# Minibinder variants against a putative acyl carrier protein

The target is a bacterial putative acyl carrier protein.

Target sequence: MNAKSQPPVRETILRVLSDVVPNADTQAIKPDISFHDQIELDSIDFLRLMMSLEKELGVTIFDFDYPKLSTLKGCENYLTERATTAA

Starting binder sequence: SRRLRRRAARLARKLIRMIRRLGSRKLRRGLEVLERHLRMVDPDDEEVNRVIVDMVGYVVDSGLEDDEDAVEHAFVQVLKAMLRKLEAQQ

Computed backbone of the complex, before any changes:
């Protein structure tokens, strides 16, 4: 049974986020609220987050799509779709 | 690459001018990172220099200097390359 092997992309996103912004309380993040409204994350931090997610997940994130990734839910949706098609 | 370094330096300064003309507040922090790179980081870093020449050279050679999306895309790609190197300094 492989139900436990479904670590959601969310868990990877939150781990990477805590590496980029170590003071962020990742357990308190609301998935549909912009990261900028919940934590101290400037544009360089956001870019680092995008770069680390690309590396960790083996996907390409187009910079013109960055507004779509401004929330945890947006990141999940985008990265799940891209990881499926990156094979 | 002394020639690659010279061209990259010239194109990076042109990129800085293009970003300043756009006046984007959200890119201001990235501009400081780029200017820091030009003054303090190894000017012979071949990876960064190639990204600068490829991305900014395309914008200039294709006449896209007033195309905000093209300029910002080149800027983001250059910033990504530079941030990889600056992370090694932490």
């Amino acid at each position: 049974m492989n139900a436990k092997s479904q670590p959601p992309v969310r868990e990877t996103i939150l781990r990477v986020l805590s590496d980029v912004v170590p003071n962020a309380d990742t357990q308190a993040i609301k998935p549909d609220i912009s990261f900028h409204d919940q934590i101290e994350l400037d544009s360089i931090d956001f870019l680092r987050l995008m770069m680390s997610l690309e590396k960790e997940l083996g996907v390409t994130i187009f910079d013109f799509d960055y507004p779509k990734l401004s929330t945890l839910k947006g990141c999940e949706n985008y990265l799940t779709e891209r990881a499926t098609t990156a094979a | 690459s002394r020639r690659l370094r010279r061209r990259a330096a010239r194109l990076a300064r042109k990129l800085i001018r293009m970003i300043r003309r756009l006046g984007s507040r959200k890119l201001r922090r990235g501009l400081e990172v780029l200017e820091r790179h030009l003054r303090m980081v190894d000017p012979d870093d071949e990876e960064v220099n190639r990204v600068i020449v490829d991305m900014v050279g395309y914008v200039v050679d294709s006449g896209l200097e007033d195309d905000e999306d093209a300029v910002e895309h080149a800027f983001v790609q250059v910033l990504k390359a530079m941030l990889r190197k600056l992370e090694a300094q932490q």

All structures and binding outcomes here are computed predictions, and none has been checked by experiment.

## Helices 2 and 4 against the target's charged residues

The first round puts glutamine in place of Arg29, a residue on binder helix 2 that forms a salt bridge with target Asp42. Predicted binding is essentially unchanged, so the starting design remains the parent, the best design so far and the basis for each comparison. Gln29 hydrogen-bonds to target Ser43 instead, which may compensate for the lost charge pair.

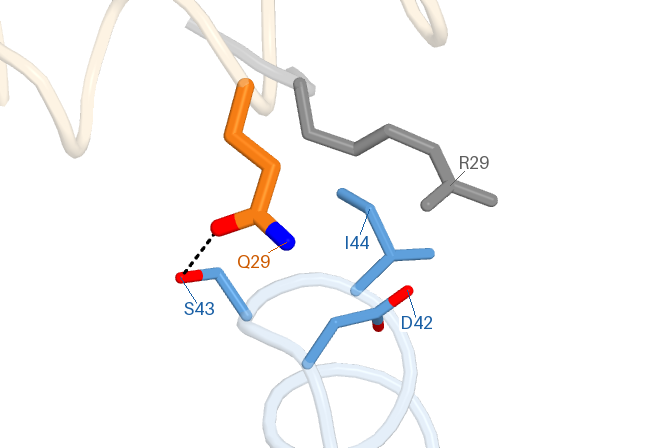
Glutamine (orange) in place of binder Arg29 (gray), with target Asp42, Ser43 and Ile44 in blue. Throughout, dashed lines are the polar contacts of just the one model drawn; some don't hold up in repeat predictions, and the text doesn't count them.

On binder helix 4, His73 lies against target Asp63 and hydrogen-bonds to it. With glycine in place of His73, predicted binding is far weaker, and the complex has no reliable modelled arrangement. Glycine removes the contacting side chain and tends to loosen a helix, and either effect could contribute.

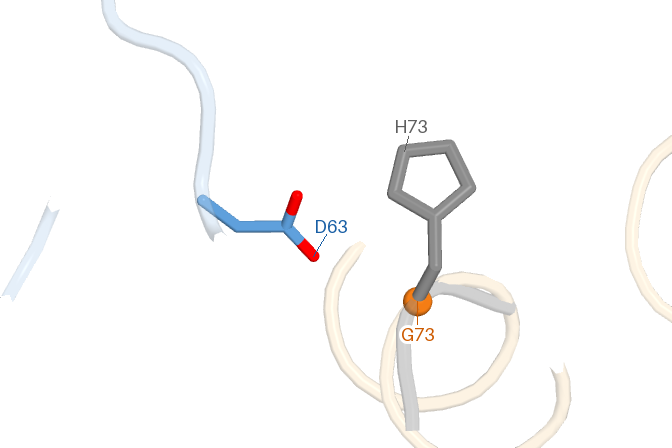
Glycine in place of binder His73, overlaid on the parent's pose near target Asp63.

Farther along that helix comes leucine in place of Glu87, which only grazes target Arg48. The result is a large predicted loss, with no dependable pose. So slight a contact hardly explains it, although longer-range attraction between glutamate and arginine may matter.

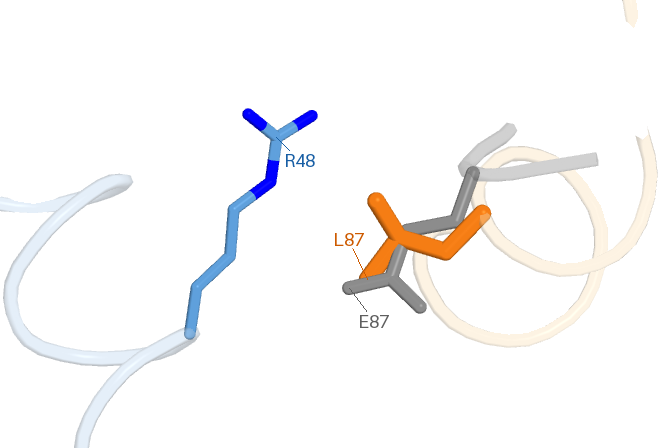
Leucine in place of binder Glu87, overlaid on the parent's pose near target Arg48.

The next round pairs leucine in place of His73 with glutamate in place of Lys80. The histidine contacts target Asp63, while the lysine lies across target Leu47 and Met51 and forms a salt bridge with Glu54. Together they are predicted to weaken binding greatly, leaving the binder's placement uncertain. Glutamate facing target Glu54 would plausibly be repelled, but leucine also gives up a hydrogen bond, and the effects cannot be separated.

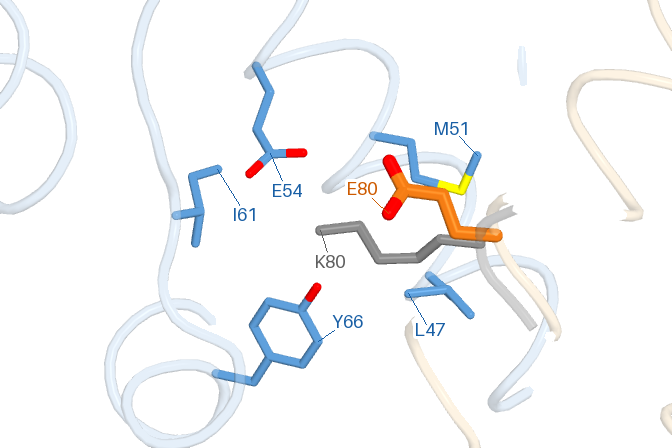
Glutamate in place of binder Lys80, overlaid on the parent's pose with target Leu47, Met51 and Glu54.

Another pair puts lysine in place of Val33, which rests on target Ile44 from helix 2, and tyrosine in place of Gln77, which brushes target Asp63 from helix 4. The predicted effect is strongly negative, again without a trustworthy pose. A charge beside the nonpolar isoleucine could be responsible, as could a poorly accommodated tyrosine ring.

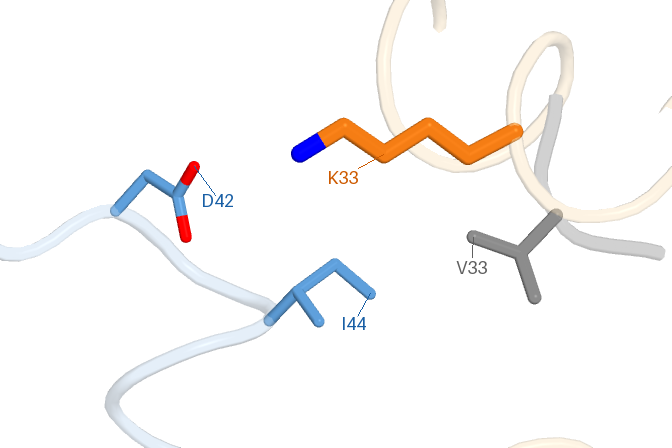
Lysine in place of binder Val33, overlaid on the parent's pose with target Asp42 and Ile44.

Alanine in place of Gln77, on its own, shortens the side chain that just reaches target Asp63. Predicted binding is stronger, and this variant becomes the parent. The binder shifts, with Ala77 settling against target Asp63 and Tyr66. Binder Lys26 gains contact with target His36 and Asp42 and a main-chain hydrogen bond to Ser43, while binder His73 and Val76 leave target Asp63. Alanine is compact and favors helices, but the benefit probably reflects this whole reseating.

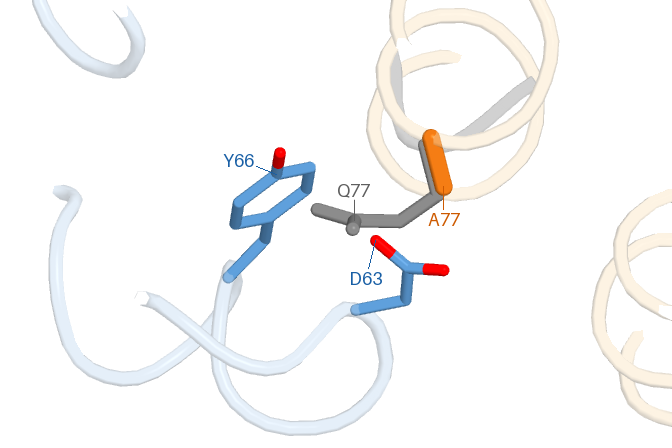
Alanine in place of binder Gln77 near target Asp63 and Tyr66, with the old binder overlaid on the new pose.

## Around target His36, Ser43 and Leu47

In the new pose, Glu72 on binder helix 4 hydrogen-bonds to target His36 and lies against both it and Ser43. Aspartate in place of Glu72 is predicted to be very harmful, and no convincing pose emerges. The charge is conserved, so shorter reach may be the difficulty in this particular parent.

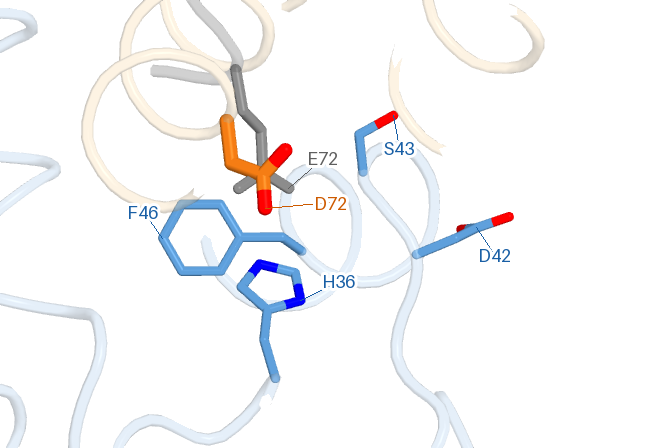
Aspartate in place of binder Glu72, overlaid on the parent's pose with target His36, Asp42, Ser43 and Phe46.

Next come glutamate in place of Lys26 and arginine in place of Phe75. The lysine touches target His36 and Asp42 and bonds to Ser43 through its backbone; the phenylalanine, on helix 4, also meets that serine. Predicted binding is much weaker, with no well-defined complex. Repulsion between Glu26 and target Asp42 is a reasonable guess, though the arginine may share the blame.

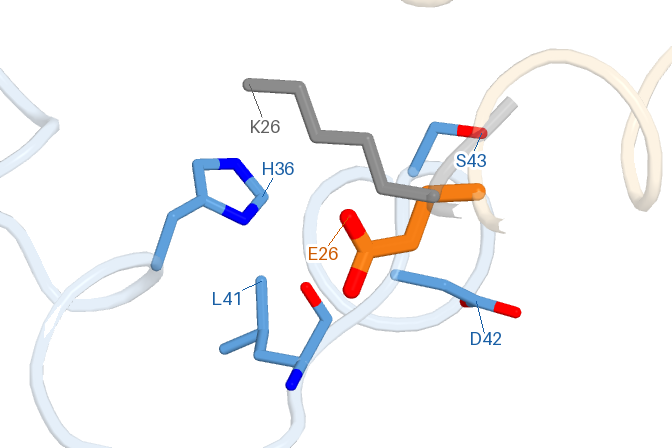
Glutamate in place of binder Lys26, overlaid on the parent's pose with target His36, Leu41, Asp42 and Ser43.

Midway along helix 4, binder Val76 nestles among target Phe46, Leu47 and Tyr66, and binder Ala77 meets target Asp63 and Tyr66. Methionine in place of Val76 with histidine in place of Ala77 is predicted to be harmless but no improvement, so the parent stays. Met76 touches target Ser43 and Leu47, His77 hydrogen-bonds to target Asp63, and binder Lys80 gains a salt bridge to that aspartate. Meanwhile binder Val33 leaves target Ile44, and binder Met55 leaves target Asp63 and Phe64. The gains and losses appear to cancel.

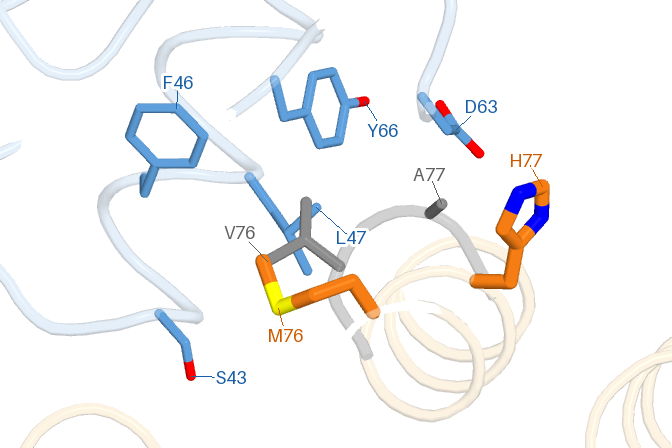
Methionine in place of binder Val76 and histidine in place of Ala77, with target Ser43, Phe46, Leu47, Asp63 and Tyr66.

Arginine in place of Lys26 changes the basic side chain lying against target His36 and Asp42. This brings a large predicted gain, and the mutation is carried forward. Arg26 keeps those contacts and the backbone hydrogen bonding to target Ser43. Elsewhere, binder Lys80 gains a salt bridge with target Asp63, and binder Glu72 sits less closely against target His36. The broad, flat guanidinium group may suit a histidine and aspartate surface better than an amine does, though the similar local contacts leave the size of the gain unexplained.

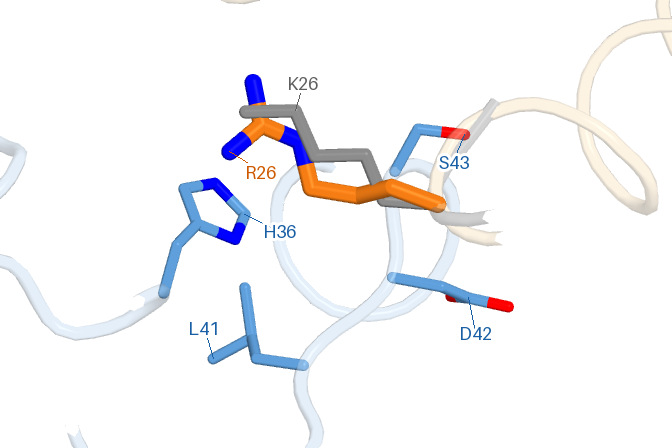
Arginine in place of binder Lys26, with target His36, Leu41, Asp42 and Ser43.

The following round combines tyrosine in place of Gly30, which skims target Ser43 and Ile44 from helix 2, with asparagine in place of Glu72, the hydrogen-bond partner of target His36. The pair is predicted to weaken binding sharply. Tyr30 lies on target Ser43, but the binder moves, leaving Asn72 in faint contact with target Asp63. Binder Arg26 loses its hold on target His36 and its backbone bonds to Ser43. The ring may prop helix 2 away from the target, although its effect is not isolated.

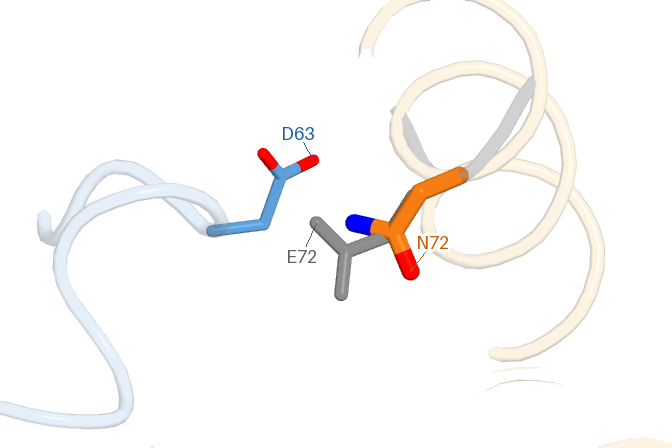
Asparagine in place of binder Glu72 near target Asp63, with the old binder overlaid on the new pose.

## Along helix 4, from target Ser43 to Glu54

Binder Phe75 now rests on target Ser43 and Ile44, while binder Leu83 scarcely reaches target Leu47 and Met51. With leucine in place of Phe75 and threonine in place of Leu83, predicted binding is far stronger, and both mutations join the parent. Leu75 only brushes target Ser43, and Thr83 sits against target Met51. That serine also gains a hydrogen bond from the backbone of binder Gly30 and contact with binder Val76. Smaller side chains may let the helices seat more closely, but neither mutation can be credited alone.

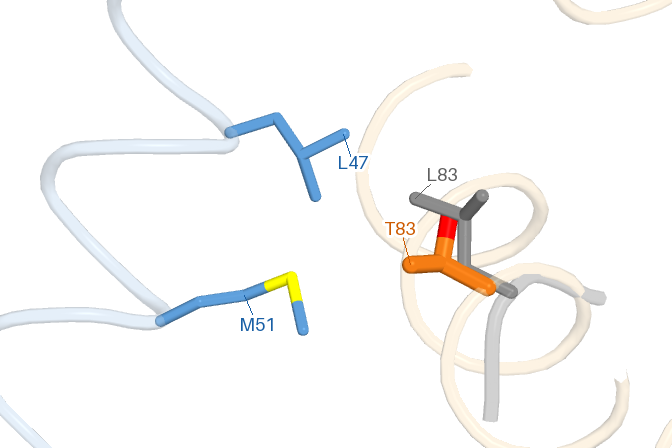
Threonine in place of binder Leu83, with target Leu47 and Met51.

Alanine in place of Val76 then comes with lysine in place of Arg84. The valine touches target Ser43, Phe46, Leu47 and Tyr66, and the arginine forms a salt bridge with target Glu54. The predicted effect is negative. Ala76 retains only the aromatic neighbors, Lys84 hardly reaches the glutamate, and binder Thr83 loses target Met51. Thinner nonpolar packing and the missing salt bridge are both plausible causes.

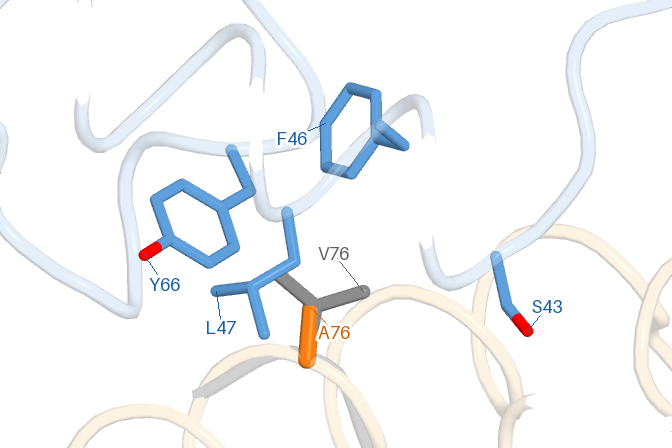
Alanine in place of binder Val76, with target Ser43, Phe46, Leu47 and Tyr66.

## The target surface from Asp63 to Pro67

In this parent, binder His73 leans on target Tyr66 and Pro67. Arginine in place of His73 is predicted to weaken binding. Arg73 touches the same residues, so the contacts offer no clear explanation; perhaps a flexible, charged chain suits these rings less well than a compact ring does.

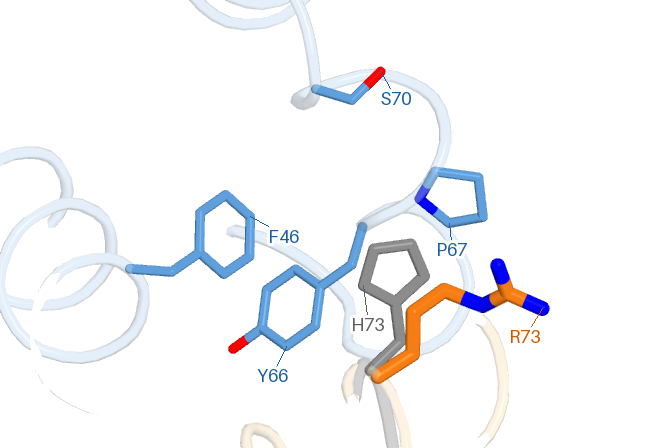
Arginine in place of binder His73, with target Phe46, Tyr66, Pro67 and Ser70.

Glycine in place of His73 is next combined with arginine in place of Met55, which reaches from binder helix 3 to target Asp63 and Phe64. The outcome is a large predicted loss. Arg55 keeps those contacts and adds a salt bridge to the aspartate and a hydrogen bond to its backbone, but Gly73 is almost clear of target Tyr66. Binder Lys80 loses its own bridge to target Asp63, and binder Leu79 and Thr83 lose target Leu47 and Met51, respectively. Glycine's earlier result makes it a suspect, although Arg55 may also compete with Lys80.

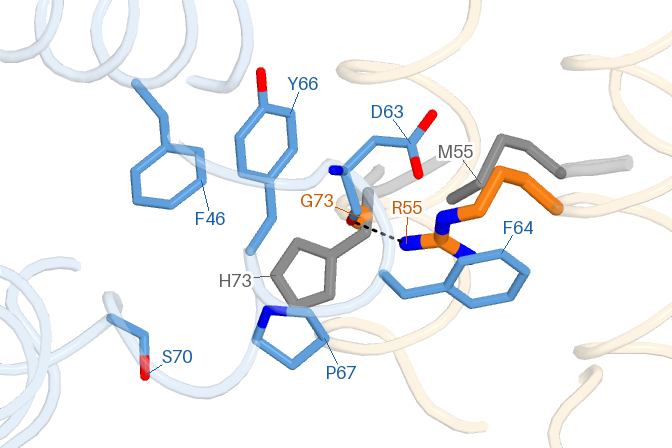
Arginine in place of binder Met55 and glycine in place of His73, with target Asp63, Phe64, Tyr66 and Pro67.

## Either side of target Phe46

Binder Glu72 hydrogen-bonds to target His36 and touches Ser43. Tryptophan in place of Glu72 is predicted to be harmful. The indole spreads over target His36, Leu41, Asp42, Ser43 and Phe46, and binder Arg26 takes over hydrogen bonding to the histidine, but binder Leu79 loses target Leu47. The wider coverage apparently does not repay replacing a polar contact and disturbing packing farther along the helix.

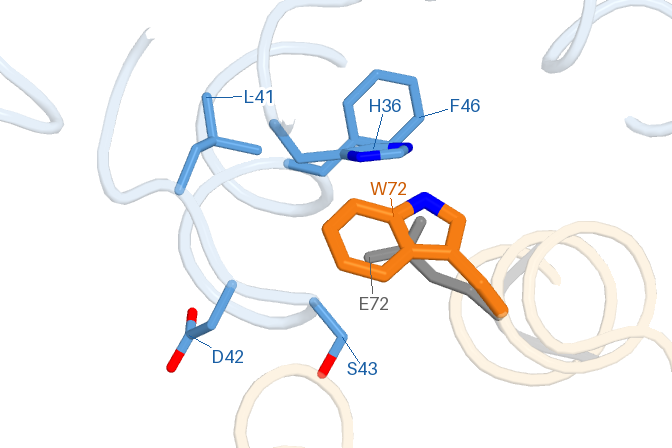
Tryptophan in place of binder Glu72, with target His36, Leu41, Asp42, Ser43 and Phe46.

Phenylalanine in place of His73 presents a different ring to target Tyr66 and Pro67. Predicted binding is about the same, and the parent keeps histidine. Phe73 preserves those contacts and also reaches target Phe46, suggesting that in this pose a ring's shape matters more than histidine's polar atoms.

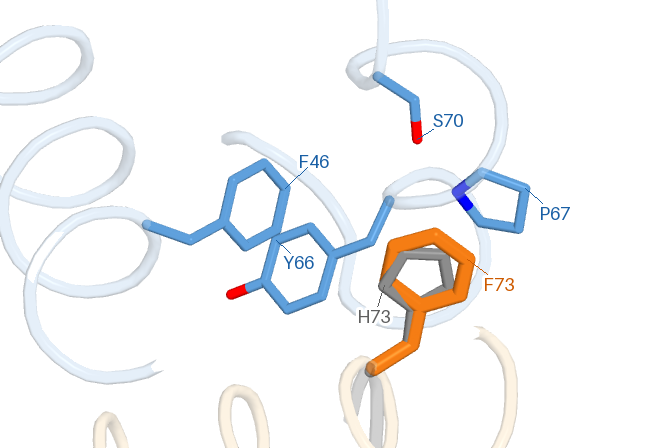
Phenylalanine in place of binder His73, with target Phe46, Tyr66, Pro67 and Ser70.

Aspartate in place of Glu72 returns on the current parent, again shortening the side chain that meets target His36 and Ser43. The predicted effect is neutral, and the mutation is not retained. Asp72 hydrogen-bonds to target Ser43 and binder Arg26 to target His36, while binder Gly30 loses its bond to the serine and binder Leu79 leaves target Leu47. The same mutation caused a large predicted loss earlier, so the intervening changes, perhaps Arg26 especially, seem to make this site more forgiving.

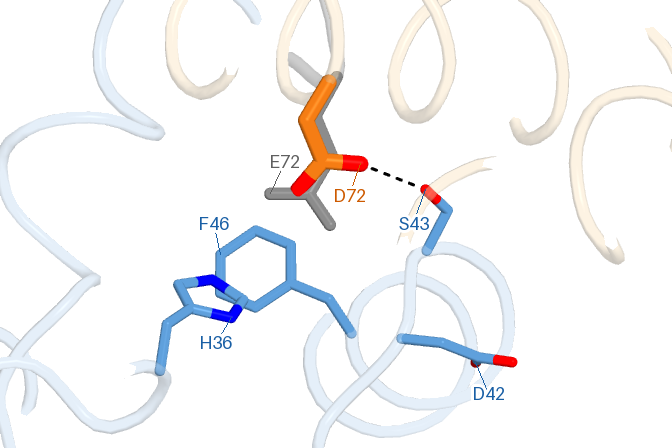
Aspartate in place of binder Glu72, with target His36, Asp42, Ser43 and Phe46.

Aspartate in place of Arg26 is paired with glutamine in place of Met55. The arginine engages target His36, Asp42 and Ser43, and the methionine lies on target Asp63 and Phe64. Predicted binding is far weaker, and the binder cannot be placed reliably. An acid at position 26 may again be repelled by target Asp42, but a more polar neighbor for target Phe64 could also contribute.

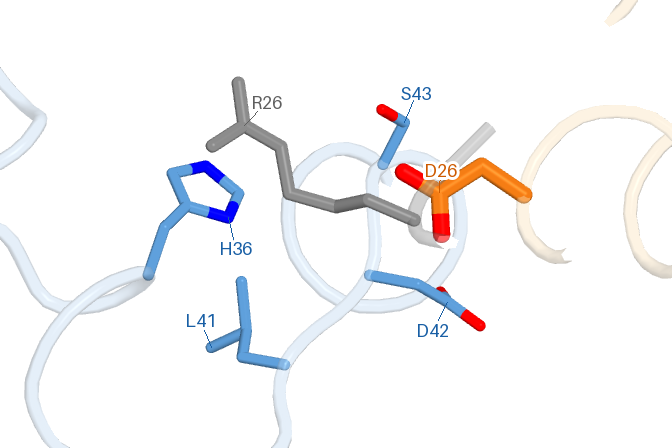
Aspartate in place of binder Arg26, with target His36, Leu41, Asp42 and Ser43.

## The whole interface

The best design carries arginine in place of Lys26, leucine in place of Phe75, alanine in place of Gln77 and threonine in place of Leu83. Its predicted binding is far stronger than that of the starting design, and its interface is modelled with confidence.

Final binder sequence: SRRLRRRAARLARKLIRMIRRLGSRRLRRGLEVLERHLRMVDPDDEEVNRVIVDMVGYVVDSGLEDDEDAVEHALVAVLKAMTRKLEAQQ

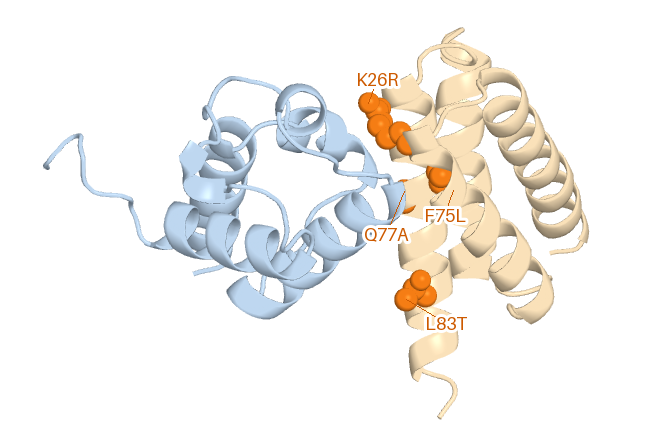
The final complex, with the target pale blue, the binder pale orange and side chains that differ from the start as orange spheres.

On binder helix 2, the predictions favor positive charge and a close backbone approach. Arg26 lies on target His36 and Asp42, the backbones of binder Arg26 and Gly30 bond to target Ser43, and nonpolar binder Val33 covers target Ile44. Binder Arg29 pairs with target Asp42 and Asp45, although glutamine is tolerated there in the starting design. From helix 3, binder Asp54, Met55 and Tyr58 gather around target Phe64.

On helix 4, the predictions favor an acid at 72, with glutamate the safer choice, and a ring at 73 against target Tyr66 and Pro67. Nonpolar side chains at 76 and 79 cover the patch around target Leu47, and alanine does better than glutamine at 77. Leucine at 75 and threonine at 83 are favored as a pair. Binder Lys80 lays its hydrocarbon stem on target Leu47 and Met51 and bridges to Glu54 and Asp63, with binder Arg84 also engaging that glutamate.

The predictions argue against glycine or arginine at binder position 73, tryptophan at 72 and leucine at 87. Less certainly, because the evidence comes from paired mutations, they disfavor acids at 26 or 80, bulk at 30, charge at 33 or 75, and trimming Val76 to alanine.